Fitting an antibody to a DUF3219 domain

A surface that mixes tyrosine rings with charged groups poses a double problem: a binder has to cover the nonpolar parts without depriving the polar ones of hydrogen-bond partners. The DUF3219 domain-containing protein from Bacillales presented such a site, spread over helix and strand.

Target sequence: MVKEMKLNDHTFELTGFEEREENGRLVVSVKFNVTSEEYHDVTTLLYEEVFNISVPEKDMKFKGVITNYLTSLDNLYEDGQTGEYQVTFTEIE

Starting antibody Fv: VH: QVQLQQSGPRLVRPSQTLSLTCAISGDSLSSFFVIWNWIRQSPSRGLEWLGYTLQFPYPKNDYAVSVKSRITVNPDTSRNQFTLQLNSVTPEDTALYYCARYSPSGNFDYWGQGTLVTVSS VL: QSALTQPASVSGSPGQSITISCTGTSSLIGDNDIISWYQQHPDKAPKVLLYYVSLRASGVSSRFSGSKSGNTASLTISGLQAEDQADYHCSSKASGIKKVFGGGTKLTVL

The predicted pose of the binder on its target:
Amino acid sequence: MVKEMKLNDHTFELTGFEEREENGRLVVSVKFNVTSEEYHDVTTLLYEEVFNISVPEKDMKFKGVITNYLTSLDNLYEDGQTGEYQVTFTEIE
Amino acid sequence: QVQLQQSGPRLVRPSQTLSLTCAISGDSLSSFFVIWNWIRQSPSRGLEWLGYTLQFPYPKNDYAVSVKSRITVNPDTSRNQFTLQLNSVTPEDTALYYCARYSPSGNFDYWGQGTLVTVSS
Amino acid sequence: QSALTQPASVSGSPGQSITISCTGTSSLIGDNDIISWYQQHPDKAPKVLLYYVSLRASGVSSRFSGSKSGNTASLTISGLQAEDQADYHCSSKASGIKKVFGGGTKLTVL
């Protein structure tokens, strides 16, 4: 199972990874956990809208955009809480 | 299904404050990665982005330079709505006002129905 | 100036292809892929057609396509139909997460 992805210069530990092709474009769906301590930086990163995506274990590099997302949030007011982000990236060009 | 319902007065006198409300259904003002915006349209200037509010990672607002000294966007999470306040209006502020959701996919995917606001004596 | 420049009007006959341009700076267009296109019929709110230069929004016909070359983004409508008569707006991301719109293009179908 793929366990690592880089978005721009940030490395994420994945809990889920799927890849497929739609209309000739690479589509990558990932899951990862975000702690209450990481929340600010991760959420701010995802507002960048266009990403350089790297999955070293698959020798995969592409430029992509978010085309779907789903979040599952526990109570982030308490220390040690985590949320799950599910994000789908679609290759541009 | 996401819907944005606008309300507010259609006639405002010069020097007063224009105030409009956008009520959200089918989504939450506190949803991740979405940005809630006000945009206006006039025949002479076309579409003009005015400003936004967002809630994550923390509440944040920003505004177009052209109106920055006069504008406030106020989120109300308990009522799932956000308001536009534009102070010290002049006839040049006469326009069709829209609220709109900006999705993480990089576009304005849902718009309110529009409110034509006339600024005159 | 920092605005996006669109032609004021474009016309075409049913069945033709037409292209609407959106020209800006390198920061707004040339080096920027966050570019979207909106269709607006009279008395209606704008509706997104394309985003990220060339991706179609859900439910949008494949007759609408987008591209970018240099500092100009383009919306192409093939197989022009009477219902395509509308205003068309381009939009780009300015500094931060601020947005900018072009001046709009009125498409007339003759």

All binding outcomes described here, like the structures behind them, were computed predictions rather than measurements. Numbering runs sequentially along each chain. Antibody residues carry VH or VL, and residues without a chain label belong to the target.

At the start, VH faced the target's helical Y39, H40, T43 and Y47 and its strand residues I66, Y69 and Y85. VL lay over E49, V50 and their neighbours. Each step was made on the best design so far, the current lead, and compared with it.

Step 1 combined VH F32N and VH I35S in CDR-H1, and predicted binding was weaker. VH F32 had rested against T71, L73 and Y85, and VH I35 against Y47. The variant could not be placed reliably, so its contacts were unknown. Making two nonpolar side chains polar plausibly cost packing, although neither mutation was tested alone.

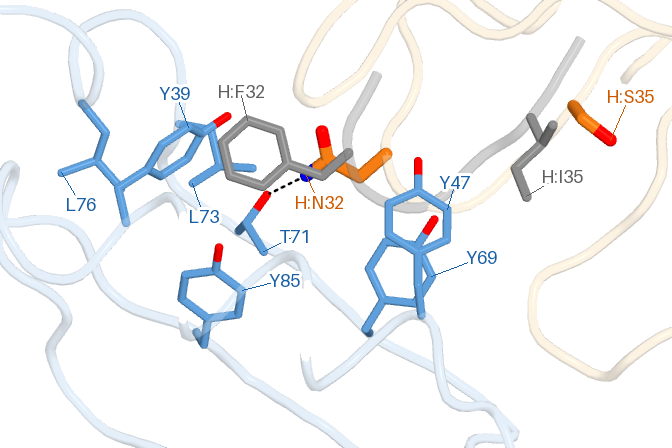
VH F32N and VH I35S near target Y47, T71, L73 and Y85, with old side chains gray, new ones orange and target residues blue. Here and below, any dashes link polar atoms that lie close in one sampled model; the text goes by what most predictions agree on, which may be fewer bonds.

Step 2, VH S105N with VL Y52E, was expected to weaken the complex. In CDR-H3, VH S105 had hydrogen-bonded to the I66 backbone. In CDR-L2, VL Y52 had bonded to the E49 backbone while covering V50 and V65. No dependable model of the new complex emerged, but a carboxylate would seem poorly suited to two valines beside an acid.

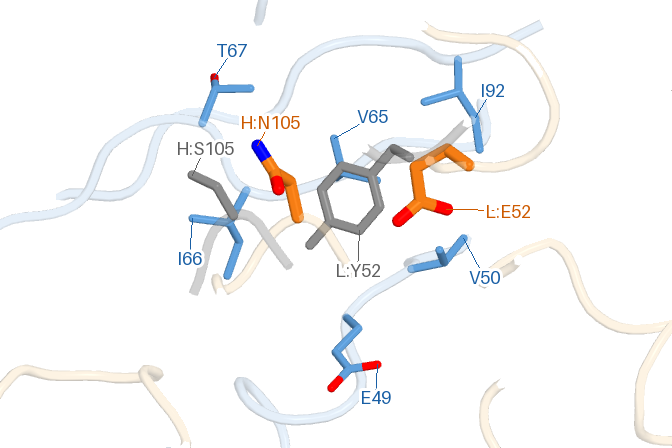
VL Y52E and VH S105N near target E49, V50, V65 and I66.

Step 3 paired VL Y52D with VL I97L, and the prediction was a far looser complex than the current lead. VL I97, in CDR-L3, had only grazed Y47 and E49. Once more the binding geometry was uncertain. Replacing the ring at VL 52 with a short acid near E49 was the likelier cause, though the pairing left that unproven.

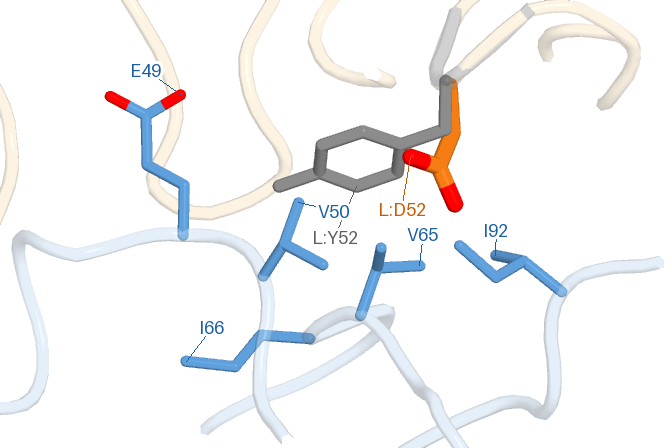
VL Y52D, laid onto the earlier design's pose, near target E49, V50 and V65.

After VH F33Y and VH I35M in step 4, modelled binding was weaker. VH F33 had sat among T43, L46, Y69, T71 and Y85, with a backbone hydrogen bond to Y47. An added hydroxyl may have been hard to accommodate there, or flexible methionine may have supported Y47 less well than isoleucine. There was no trustworthy placement from which to judge.

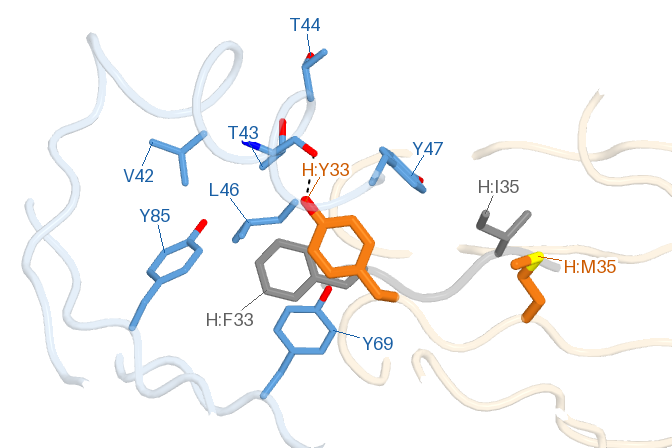
VH F33Y and VH I35M near target T43, L46, Y47, Y69 and Y85.

Step 5, VH F32V with VH Y58S, was expected to leave the complex about as stable as before. Valine kept contact with T71 and L73 and traded Y85 for T43, while the serine in CDR-H2 scarcely reached H40, which the tyrosine had leaned on. VL Y52 gained I92 but lost its bond to the E49 backbone. Neither replaced ring appeared essential, and the starting design remained the current lead.

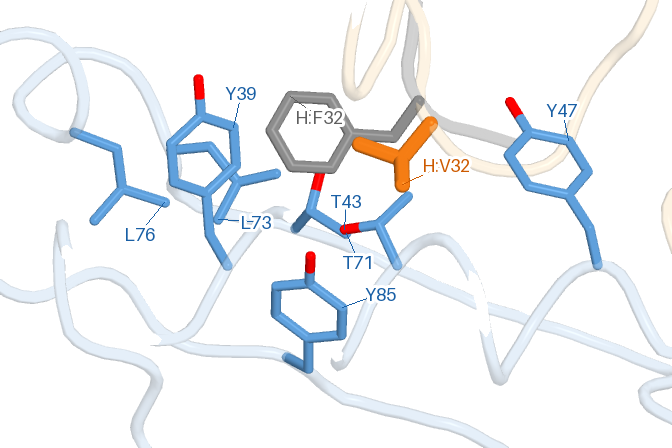
VH F32V near target T43, T71, L73 and Y85.

Step 6 introduced VH F33L, with a predicted hold tighter than that of the current lead. Leucine settled against L46 and Y47, giving up the ring's other contacts and the backbone hydrogen bond. A shorter list of contacts did not explain a gain, but a smaller aliphatic group may have fitted against the helix more comfortably. The mutation was carried forward.

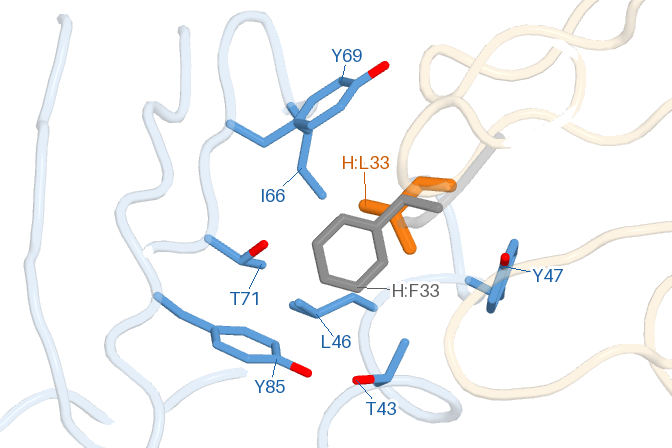
VH F33L near target T43, L46, Y47 and Y69.

After VH L54W in step 7, computed binding was about the same. This CDR-H2 position lay against Y47 with either side chain. The larger indole found no additional partner, so its extra surface apparently bought nothing, and leucine stayed.

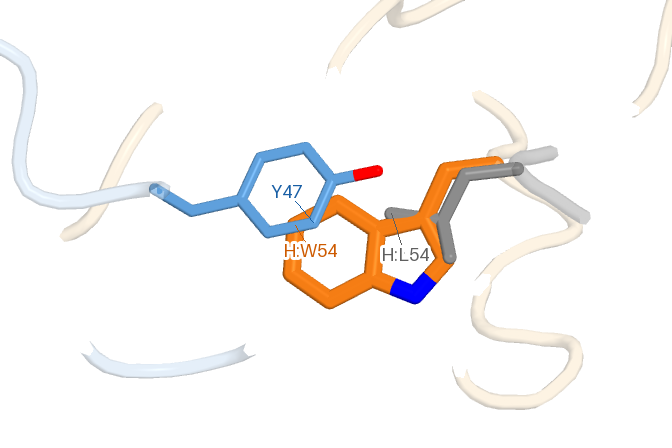
VH L54W beside target Y47.

Step 8, VH Y58T with VH P104E, was expected to leave binding essentially unchanged. Threonine still met H40, and the glutamate in CDR-H3 met Y69 as proline had. Among other shifts, VL K93 gained a hydrogen bond to the E48 backbone while VH S105 lost its bond to I66. The gains and losses may have cancelled, and neither mutation was kept.

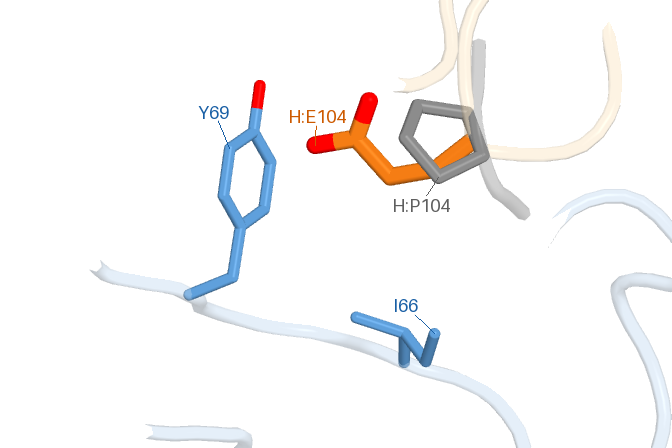
VH P104E near target I66 and Y69.

Step 9 made VH Y102H in CDR-H3, and the complex was predicted to be tighter than the current lead. Tyrosine had pressed against E49 and hydrogen-bonded to it, whereas histidine hardly reached it. New hydrogen bonds appeared from VL Y52 to target E93 and from VL K93 to the E48 backbone. The benefit may therefore have been indirect, with the smaller ring letting VL settle better. This variant became the current lead.

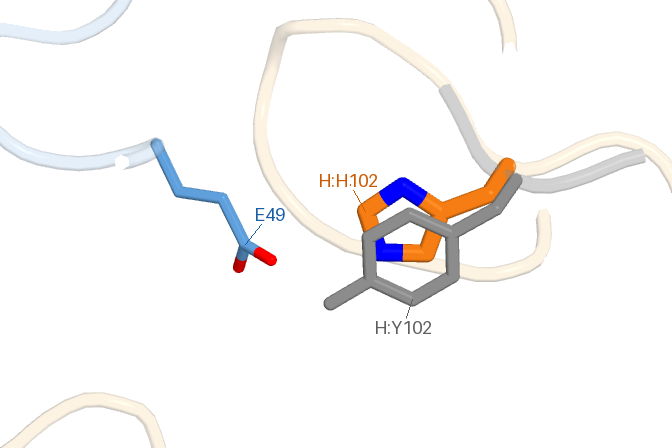
VH Y102H beside target E49.

After VH L54F in step 10, predicted binding was weaker. Phenylalanine contacted Y47 just as leucine had. VH L33 gained contact with Y69 and a backbone hydrogen bond to Y47, but VL K93 lost its bond to E48. Bulk alone could not be blamed, since tryptophan had been tolerated, and the contacts offered no clear explanation. Leucine was retained.

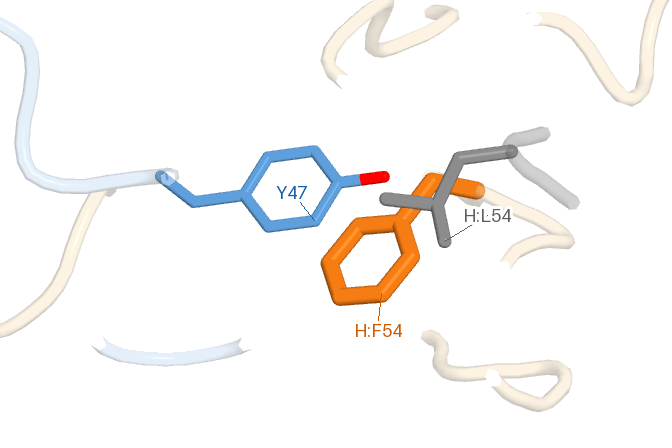
VH L54F beside target Y47.

Step 11, VH I35L, was expected to weaken the complex greatly. Isoleucine had supported Y47, but its isomer made no lasting contact with the target. VH F56 also lost its backbone hydrogen bond to Y47, and VH P57 left H40. New contacts from VH Y58 to Y39 and VL I97 to Y47 evidently did not compensate. Branching at the beta carbon probably put isoleucine's bulk where Y47 needed it, and the mutation was dropped.

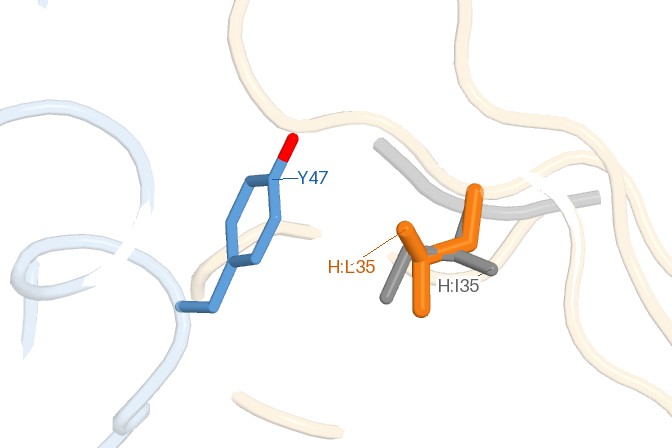
VH I35L beside target Y47.

Step 12 joined VH P104V with VL K93R, giving a modelled complex tighter than the current lead. Valine kept proline's contacts with I66 and Y69 and added Y47 and E49. In CDR-L3, lysine had offered only a hydrogen bond to the E48 backbone. Arginine, with its broad guanidinium group, bonded to the backbones of Y47 and E48, lay against E48 and formed a salt bridge with E49. VH L33 also engaged Y69, although VH S105 lost its bond to I66. Either mutation could have supplied the gain, and both were kept.

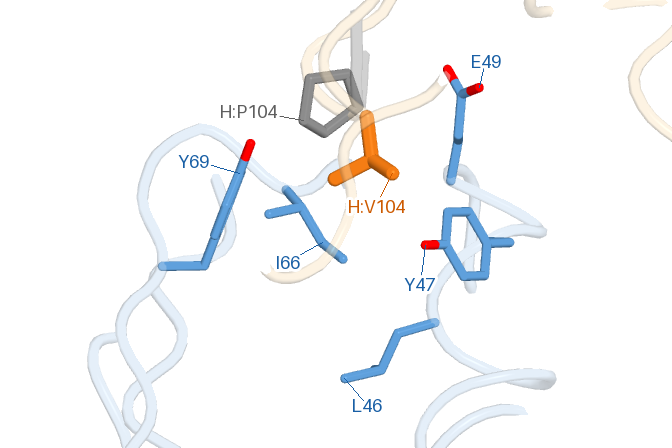
VH P104V near target Y47, E49, I66 and Y69.

After VL Y52W in step 13, computed binding was far weaker. Tyrosine had both touched E49 and hydrogen-bonded to it. Tryptophan kept V50 and V65 and reached I92, but let go of E49. Hydrogen bonds from VH L33 to Y69 and VL R93 to Y47 vanished too, although VL K99 gained a salt bridge with E49. Together with the acidic variants, this suggested a need for both tyrosine's ring size and its hydroxyl. Tyrosine stayed.

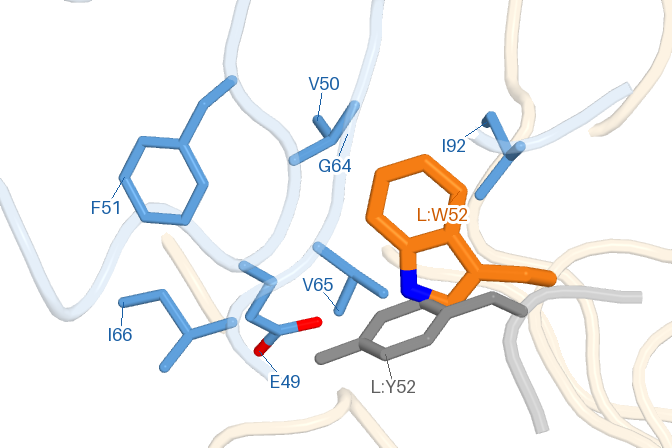
VL Y52W near target E49, V50, V65 and I92.

Step 14, VH F56N in CDR-H2, was expected to strengthen the complex. Asparagine preserved the backbone hydrogen bond to Y47 but gave up packing against Y39, T43 and L73. CDR-H1 took over that surface: VH F32 moved from Y69, T71 and Y85 onto Y39 and L73, and VH L33 reached T43. The two phenylalanines may have been competing for one patch. The mutation joined the current lead.

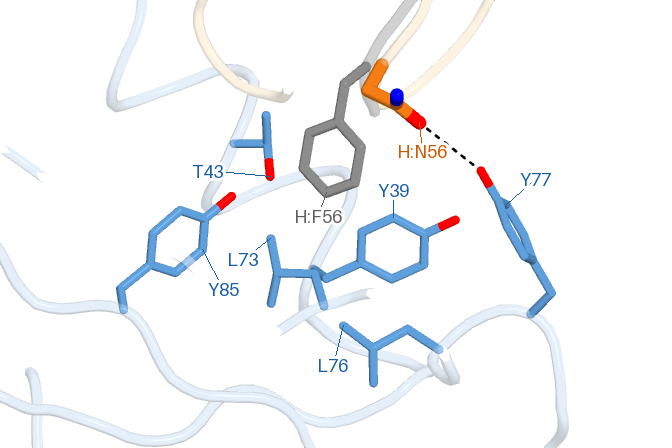
VH F56N near target Y39, T43 and L73.

Step 15 tried VH N107A, whose predicted binding was practically indistinguishable from that of the current lead. Neither side chain at this CDR-H3 position touched the target consistently, which probably explained the tolerance. VH F32 regained Y69, T71 and Y85, while VH L33 lost T43, Y85 and its backbone bond to Y69. The mutation was not kept.

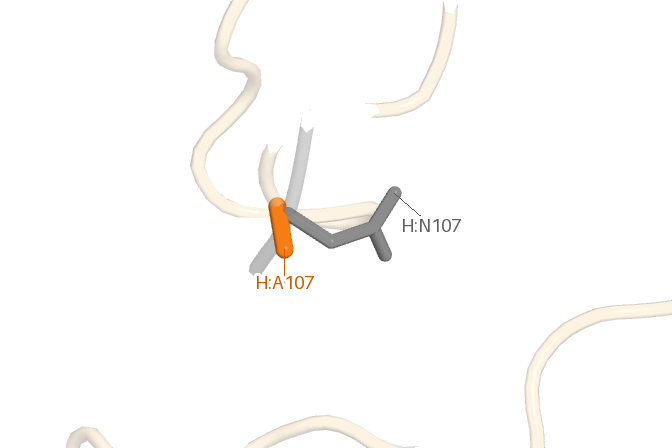
VH N107A, with no target residue close enough to be drawn.

After VH Y58N and VL R93T in step 16, modelled binding was about the same. Asparagine packed and hydrogen-bonded with H40, which the tyrosine by then only brushed. Threonine lost all of arginine's contacts with Y47, E48 and E49. A gain at one position may have offset a loss at the other, or neither may have mattered much. The current lead stood.

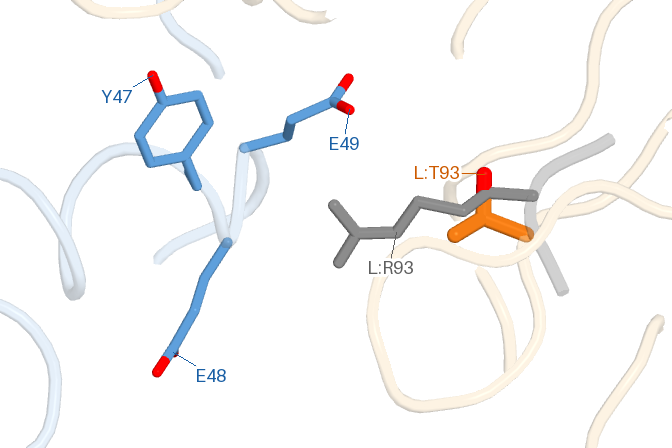
VL R93T near target Y47, E48 and E49.

Step 17, VH Y58R with VH G106T, was expected to strengthen the complex. Arginine replaced tyrosine's glancing contact with H40 by packing and a hydrogen bond. In CDR-H3, glycine had skimmed E49, and threonine made no persistent target contact. VH L33 lost T43 and Y85, and VL I34 lost E49. A better hold on H40 was a plausible cause, but threonine might also have stiffened its loop. Both mutations were kept.

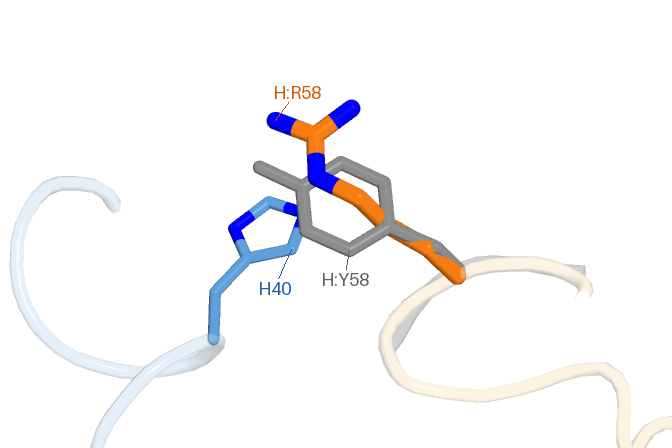
VH Y58R beside target H40.

The best design overall thus carried VH F33L, VH F56N, VH Y58R, VH Y102H, VH P104V, VH G106T and VL K93R. It was predicted to bind far better than the start, with a confidently modelled interface.

Final sequence: VH: QVQLQQSGPRLVRPSQTLSLTCAISGDSLSSFLVIWNWIRQSPSRGLEWLGYTLQNPRPKNDYAVSVKSRITVNPDTSRNQFTLQLNSVTPEDTALYYCARHSVSTNFDYWGQGTLVTVSS VL: QSALTQPASVSGSPGQSITISCTGTSSLIGDNDIISWYQQHPDKAPKVLLYYVSLRASGVSSRFSGSKSGNTASLTISGLQAEDQADYHCSSRASGIKKVFGGGTKLTVL

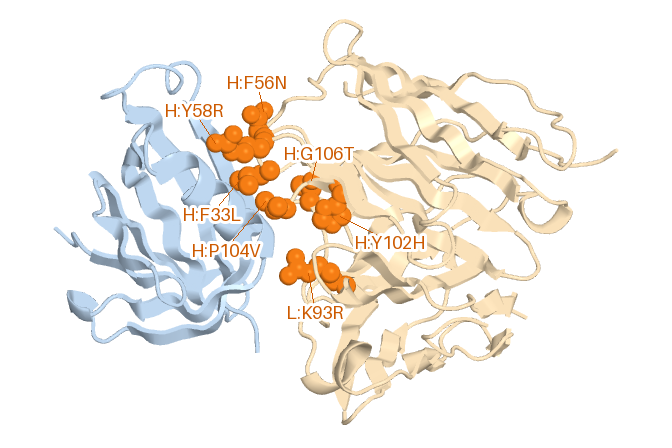
The whole final complex, with the target pale blue, the binder pale orange and side chains that differ from the start as orange spheres.

Taken together, the predictions favored a close aliphatic fit around target Y47, supplied by VH L33, VH I35, VH L54 and VH V104, with VH L33 and VH V104 also reaching Y69. Around E49 they favored VL Y52, which bonded to the acid while covering V50 and V65. They preferred the smaller histidine at VH 102 and asparagine at VH 56, the latter leaving Y39 and L73 to VH F32.

Hydrogen-bond donors appeared to suit the polar parts of the site, with VH R58 at H40 and VL R93 at E49 and the Y47 backbone, although these arginines, like VH V104 and VH T106, were only assessed in paired mutations. The salt bridge from VL D33 to K63 and the hydrogen bond from VL S54 to R25 were present at both start and finish but went untested.

The predictions argued most clearly against leucine at VH 35 and tryptophan at VL 52, and gave no reason to put an aromatic ring at VH 54. Paired mutations also cautioned against acids at VL 52 and polar replacements in the nonpolar face of CDR-H1. At this site, exact side-chain shape seemed to count for more than added bulk.